# Side-chain swaps in a minibinder for a GNAT family acetyltransferase

A protein surface that mixes hydrocarbon, charge and exposed backbone poses an awkward problem: a binder must cover the greasy parts without leaving polar groups stripped of water and unpaired. This site, on a GNAT family N-acetyltransferase from Alteromonadales, presented such a mixture across helices, strands and loops.

Target sequence: MNDYLLKENILDSQAVIRLRSSVGWDSLSEPTLTKALANSIFFASIWHQGQAVAMGRIVGDGHQYFYLQDMIVDPAYQKLGLCQRITEHLVSQVKSIAEPGAFFGLMAAANVAGVYQKYGFVERPAHMPGMVMPIT

Starting minibinder, 67 residues: QRPADELAARRELNRLLVRFLKTGDIERLEKEFDALEKKYRAEGQSEAFMRAVRQAREDALEVVASR

All structures here were modelled, and computation likewise decided whether a change strengthened, weakened or maintained binding.

The binder initially used its first helix to reach the target's Asn9–Asp12 loop and Thr34–Phe43 stretch, while its third helix lay against the target's Lys7, Ile10 and Trp47. Each candidate was made from, and compared with, the best design so far, called the template.

## D59G

D59G was expected to give a weaker binder. In the binder's third helix, Asp59 had rested against the target's Lys7 and Ile10 and formed a salt bridge with that lysine. Glycine offered neither surface nor charge, a plausible cause, although the candidate could not be placed reliably on the target.

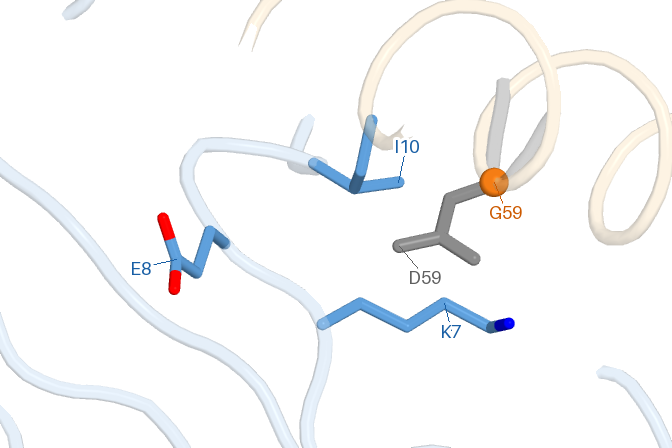
D59G near target Lys7, Glu8 and Ile10, with the old side chain gray, the new one orange and target residues blue. Only one of the repeated predictions is pictured each time, with dashes for its possible hydrogen bonds; the description keeps to bonds found in a majority of the models.

## R10E

With R10E, the expectation was a far weaker binder. Arg10, in the binder's first helix, had lain against the target's Phe42. Arginine's flat, cationic tip suits an aromatic ring better than a carboxylate does, but that explanation remained tentative because no dependable complex emerged.

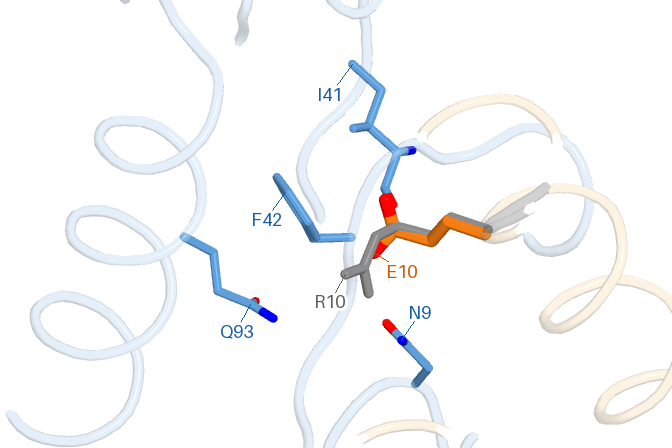
R10E, laid onto the earlier design's pose, near target Asn9, Ile41, Phe42 and Gln93.

## A56G

A56G left predicted binding essentially unchanged. The binder's Ala56, in the third helix, had only grazed the target's Glu8 and Ile10, and glycine still grazed Ile10. The methyl group apparently contributed little, and the template was retained.

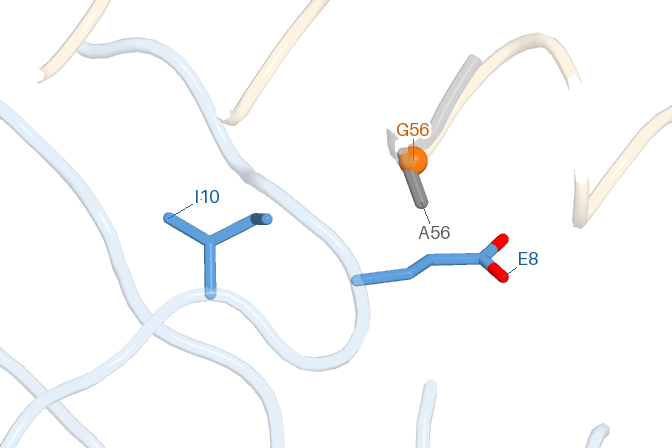
A56G beside target Glu8 and Ile10.

## Q1K/R15K/A52R

Q1K/R15K/A52R was expected to be a stronger binder and became the template. In the third helix, Arg52 reached the target's Glu8, which alanine had scarcely met, and formed a salt bridge. In the first helix, Lys15 kept the contact with target Ala38 and added a hydrogen bond to target Asn39. The binder's terminal Lys1 found no stable partner.

Elsewhere, binder Arg10 traded target Phe42 for a hydrogen bond to Gln93, and binder Arg11 and Asn14 bonded to the target backbone at Asp61 and Leu37, respectively. The new charge pair was an attractive explanation, but no swap was isolated.

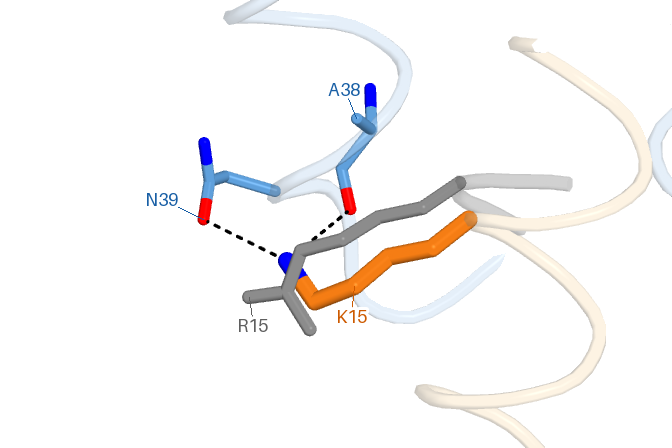
R15K beside target Ala38 and Asn39.

## K15Y/A60F/S66Q

A much weaker binder was predicted for K15Y/A60F/S66Q. Tyr15 stayed against the target's Ala38 but lost the bond to Asn39. In the third helix, Phe60 pressed on target Ile10, which alanine had only skimmed, while Gln66 remained peripheral. The hydrogen bonds recently gained by binder Arg10, Arg11 and Asn14 disappeared, suggesting that the added bulk disturbed the fit.

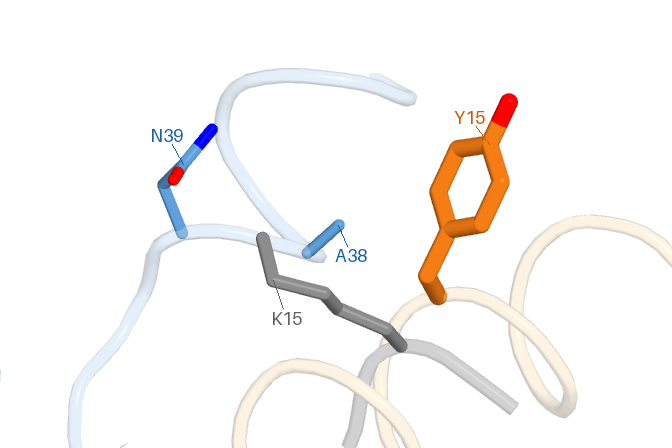
K15Y beside target Ala38 and Asn39.

## N14R/R19K/A56G

The candidate N14R/R19K/A56G took over as template, being expected to be a stronger binder. In the first helix, Asn14 had touched the target's Phe43 and bonded to its backbone at Leu37 and Ser40. The longer Arg14 lay along target Asn9, Ser40, Ile41 and Phe43, bonding to the backbone of Ala38, Ser40 and Ile41. Arginine is well suited to donating hydrogen bonds to clustered carbonyls.

The binder's Lys19 had no lasting contact, Gly56 remained marginal, and Leu7 left target Gly62 and His63. The gain could be assigned only to the combination.

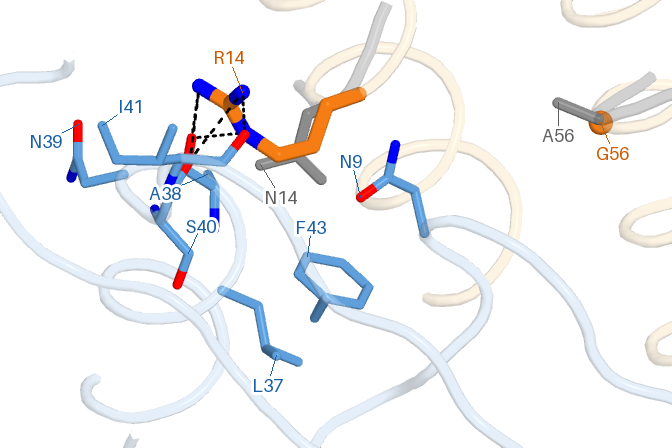
N14R and A56G, with target Asn9, Leu37 through Ile41, and Phe43.

## R10Q/R14Y/D59E

R10Q/R14Y/D59E was expected to be a far weaker binder. It altered the binder's links to target Gln93, the backbone around Ser40, and Lys7 all at once. No trustworthy binding arrangement was found, so the swaps' separate effects were unknown.

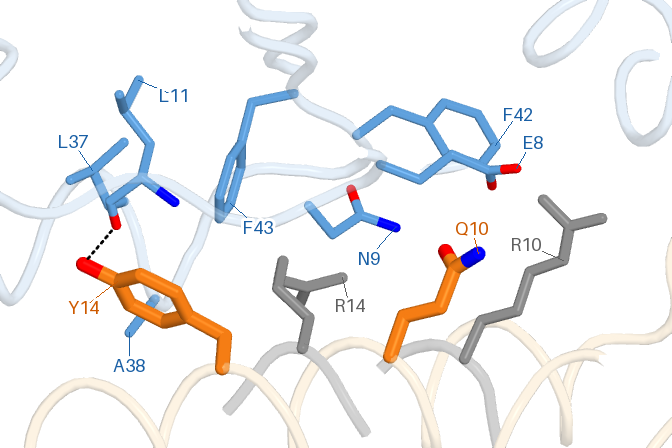
R14Y and R10Q, with target residues including Asn9, Leu37, Ala38, Phe42 and Phe43.

## L17E

The single swap L17E yielded a much weaker binder in the prediction. Leu17, in the first helix, had covered the target's Ile10, whereas glutamate merely brushed target Asn9. Binder Val18 also lost touch with target Phe43. Putting a water-seeking charge beside a hydrocarbon patch probably explained the cost.

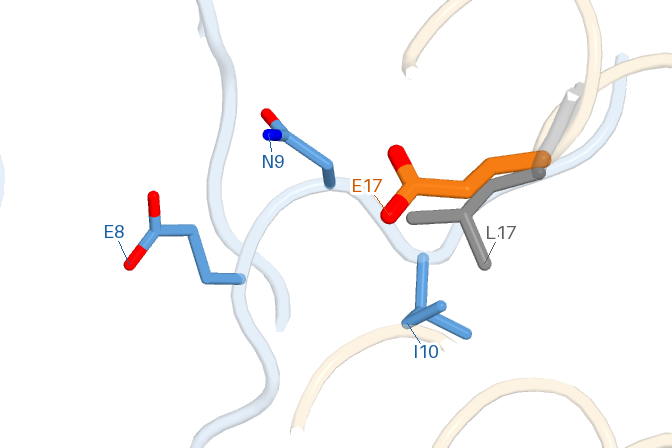
L17E near target Glu8, Asn9 and Ile10.

## K22A

K22A was expected to make a stronger binder and was carried forward. Lysine and alanine at this first-helix position both only skirted the target's Thr34, and binder Val63 lost contact with target Lys7. The contacts did not explain the gain.

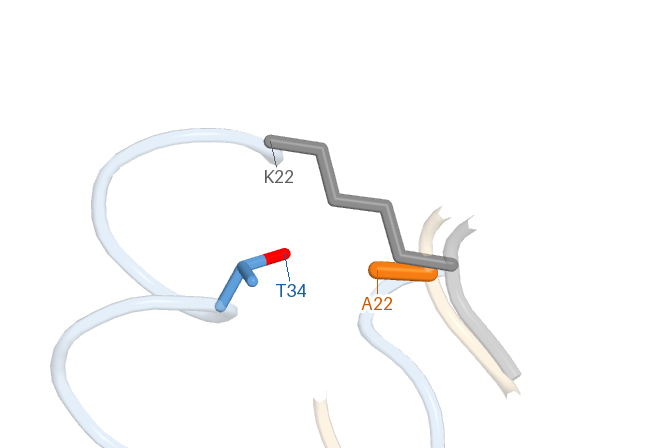
K22A beside target Thr34.

## R14N

Restoring asparagine with R14N was expected to give a comparable binder. Arg14's contacts with target Asn9 and Ile41 vanished, but Asn14 touched target Phe43 and bonded to the backbone of Leu37, Ala38 and Ser40. Either hydrogen-bond donor apparently served, which cautioned against crediting arginine alone for the earlier gain. The template kept Arg14.

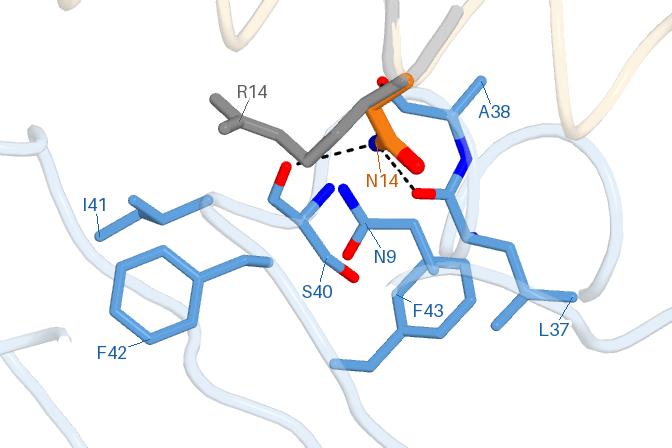
R14N with target residues including Asn9, Leu37, Ala38, Ser40, Ile41 and Phe43.

## R2V

R2V produced a new template, expected to be a stronger binder. Arg2, in the binder's N-terminal loop, had made no persistent contact. Val2 settled against the target's Ser96 and formed a hydrogen bond with it, backbone to backbone, while binder Lys1 bonded to the target backbone at Lys95 and Ala98. Valine favors extended conformations and may have helped the tail lie along the target.

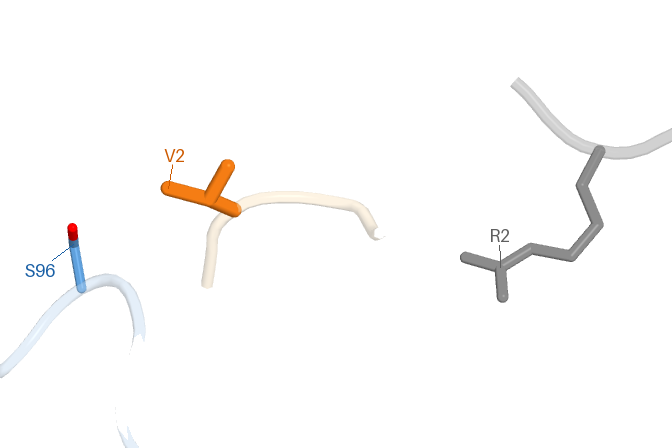
R2V beside target Ser96, with the old binder laid onto the new pose.

## L7A/K15L/D59E

For L7A/K15L/D59E, the forecast was a far weaker binder. Shortening the first helix's Leu7 removed its contact with target Ile97. Leu15 leaned more fully on target Ala38, while Glu59 still touched target Lys7 and Ile10 but lost the salt bridge. Binder Arg52 also lost a hydrogen bond it had by then made to target Gln93. These losses may have acted together.

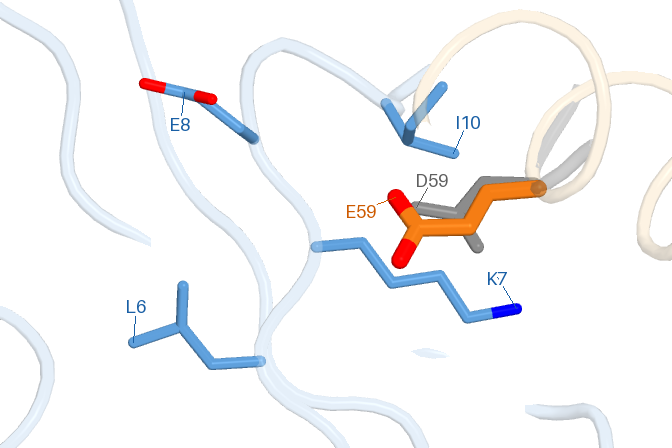
D59E near target Leu6, Lys7, Glu8 and Ile10.

## K1Q/R14N/K15R

K1Q/R14N/K15R was expected to be a weaker binder. Gln1 touched target Glu99 but lacked lysine's bonds to the Lys95 and Ala98 backbone, and binder Val2 shifted from target Ser96 to Ile97. Asn14 bonded to the target backbone at Leu37 and Ser40, while Arg15 remained marginal. Because R14N alone had been neutral in an earlier template, suspicion fell on the altered tail.

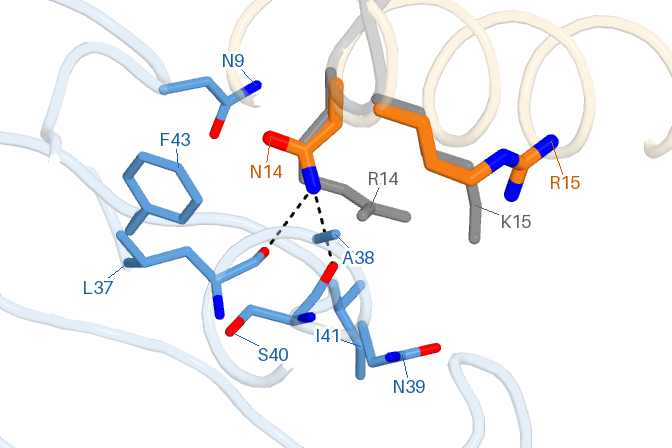
R14N and K15R, with target Asn9, Leu37 through Ile41, and Phe43.

## E62N

Neither a stronger nor a weaker binder was expected from E62N, and the template stood. The third helix's Glu62 lost its salt bridge to target Lys7, as did binder Asp59. These charge pairs thus seemed dispensable, hinting that D59G had suffered from lost packing or added flexibility.

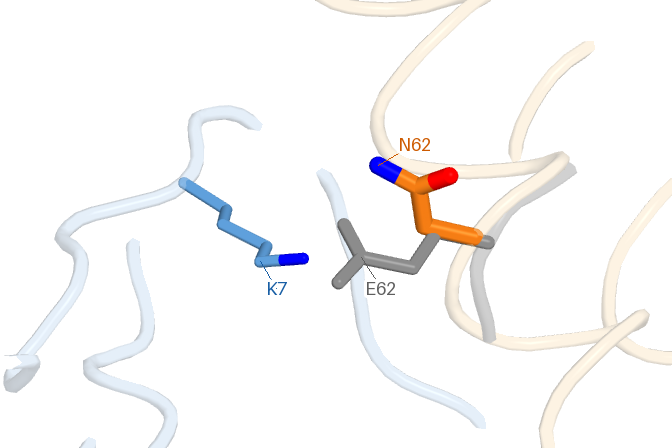
E62N beside target Lys7.

## L17V

L17V was predicted to be a weaker binder. Valine preserved the hydrocarbon character but only just reached the target's Asn9 and Ile10. Together with L17E, this suggested that covering Ile10 required length as well as a nonpolar side chain.

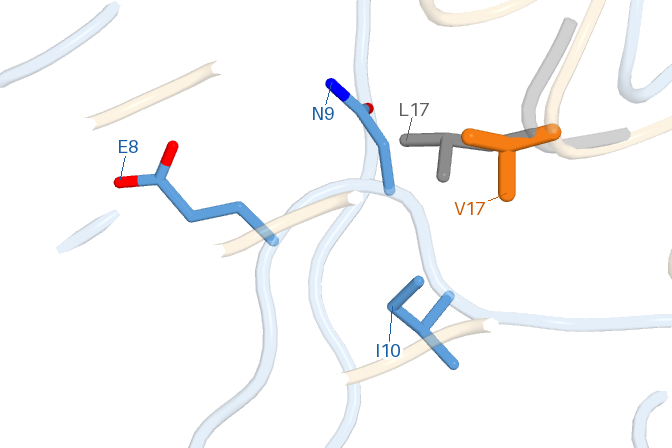
L17V near target Glu8, Asn9 and Ile10.

## L7W/R52K/R67Y

A weaker binder was the expectation for L7W/R52K/R67Y. Trp7 added target Ile41 to the existing Ile97 contact. Lys52 kept the salt bridge with target Glu8 but lost Gln93, and at the binder's C-terminus Tyr67 replaced a salt bridge to target Asp12 with a hydrogen bond. The extra aromatic surface apparently did not compensate for the reduced polar pairing.

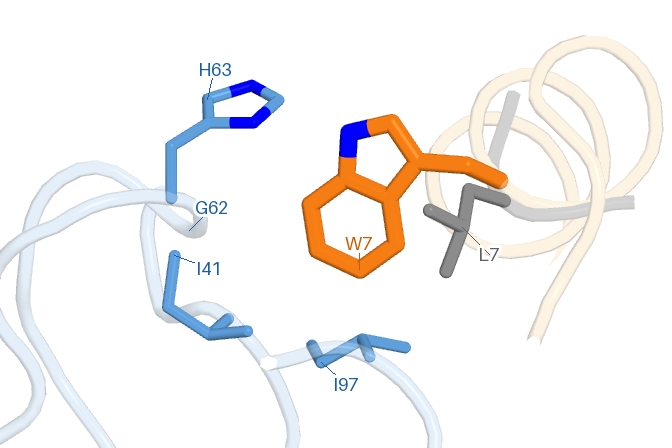
L7W near target Ile41, Gly62, His63 and Ile97.

## R14S/L21R/R67V

R14S/L21R/R67V was expected to be a much weaker binder. It shortened the binder's backbone-bonding Arg14, removed the partner of target Asp12, and put a charge where the first helix's Leu21 had covered target Ile10, Leu11 and Asp12. Any of these could have mattered, and the modelled complex was too uncertain to distinguish them.

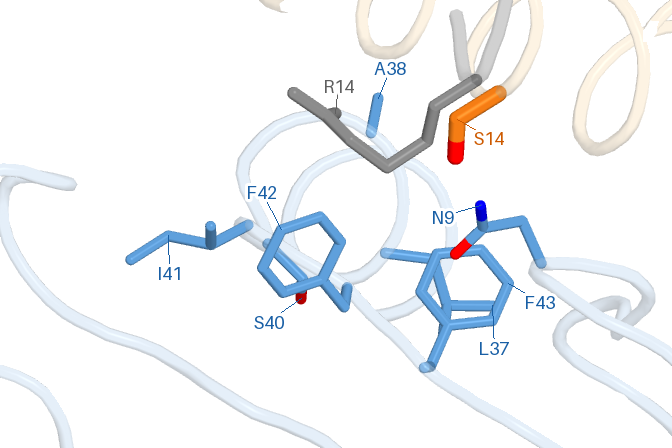
R14S with target residues including Asn9, Leu37, Ala38, Ser40, Ile41 and Phe43.

## R10Q/L21M/A60L

Modelling marked R10Q/L21M/A60L as a far weaker binder. Gln10 lost the bond to target Gln93 and only grazed Phe42. Met21 kept leucine's contacts and added target Trp47, while Leu60 pressed against target Ile10. Losing arginine or crowding the interface could each have been responsible, since more contact did not ensure a better fit.

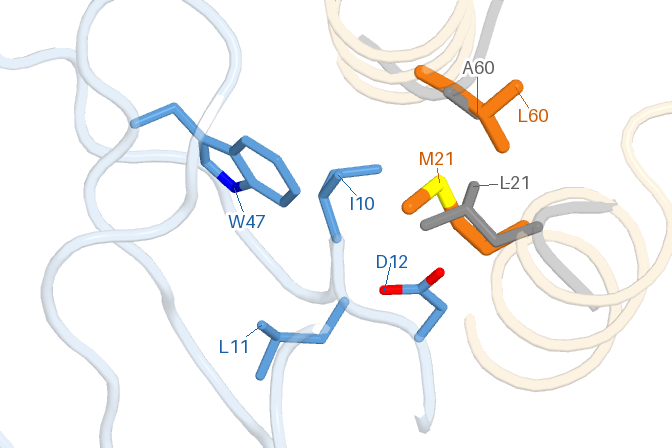
L21M and A60L near target Ile10, Leu11, Asp12 and Trp47.

## K15R

K15R was expected to be an equivalent binder and was not adopted. Arginine rested on target Ala38 and bonded to Asn39, both of which lysine now only brushed. Its neutrality further implicated K1Q in the loss seen with K1Q/R14N/K15R.

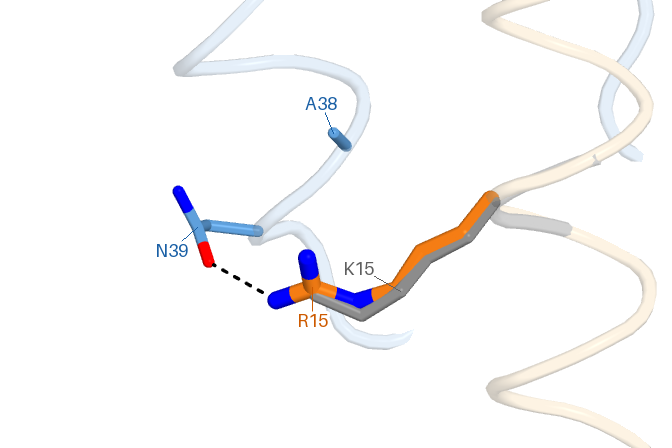
K15R beside target Ala38 and Asn39.

## What the predictions favored

The best design was the R2V template, carrying Q1K/R2V/N14R/R15K/R19K/K22A/A52R/A56G. It had a confidently modelled interface and was expected to be a far stronger binder than the starting design.

Final sequence: KVPADELAARRELRKLLVKFLATGDIERLEKEFDALEKKYRAEGQSEAFMRRVRQGREDALEVVASR

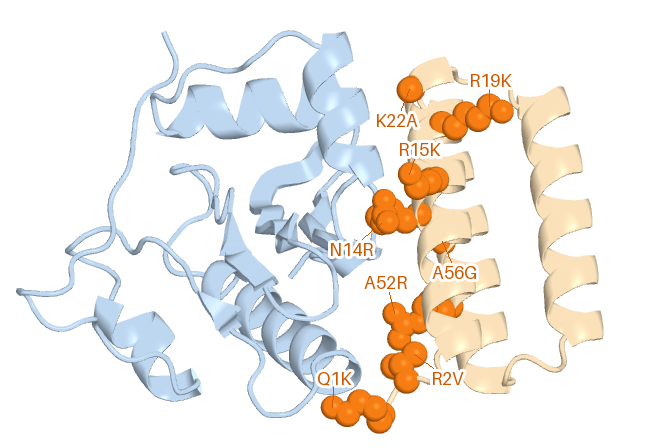
The final complex, with the target pale blue, the binder pale orange and side chains that differ from the start as orange spheres.

The predictions favored a nonpolar center, with binder Leu17 and Leu21 over the target's Ile10 loop. Binder Val18 sat against target Leu37, Ala38 and Phe43, Leu7 against Ile97, and Val63 against Trp47, though these contacts were not tested singly.

Around that center, the favored binder had arginine at position 10 near target Gln93, arginine or asparagine at 14 for the target's exposed backbone, and aspartate at 59 against target Lys7 and Ile10. Its Lys1–Val2 tail followed the target's Lys95–Ala98 segment, and alanine was preferred to lysine at 22. Binder Arg52 and Arg67 paired with target Glu8 and Asp12, although their individual worth was unresolved. Binder positions 15, 56 and 62 tolerated modest swaps.

The predictions argued against glutamate at binder positions 10 and 17, a shorter side chain at 17, and glycine at 59. Bulky residues at 60 appeared only in much poorer combinations, which warranted caution about filling the space beside the target's Ile10.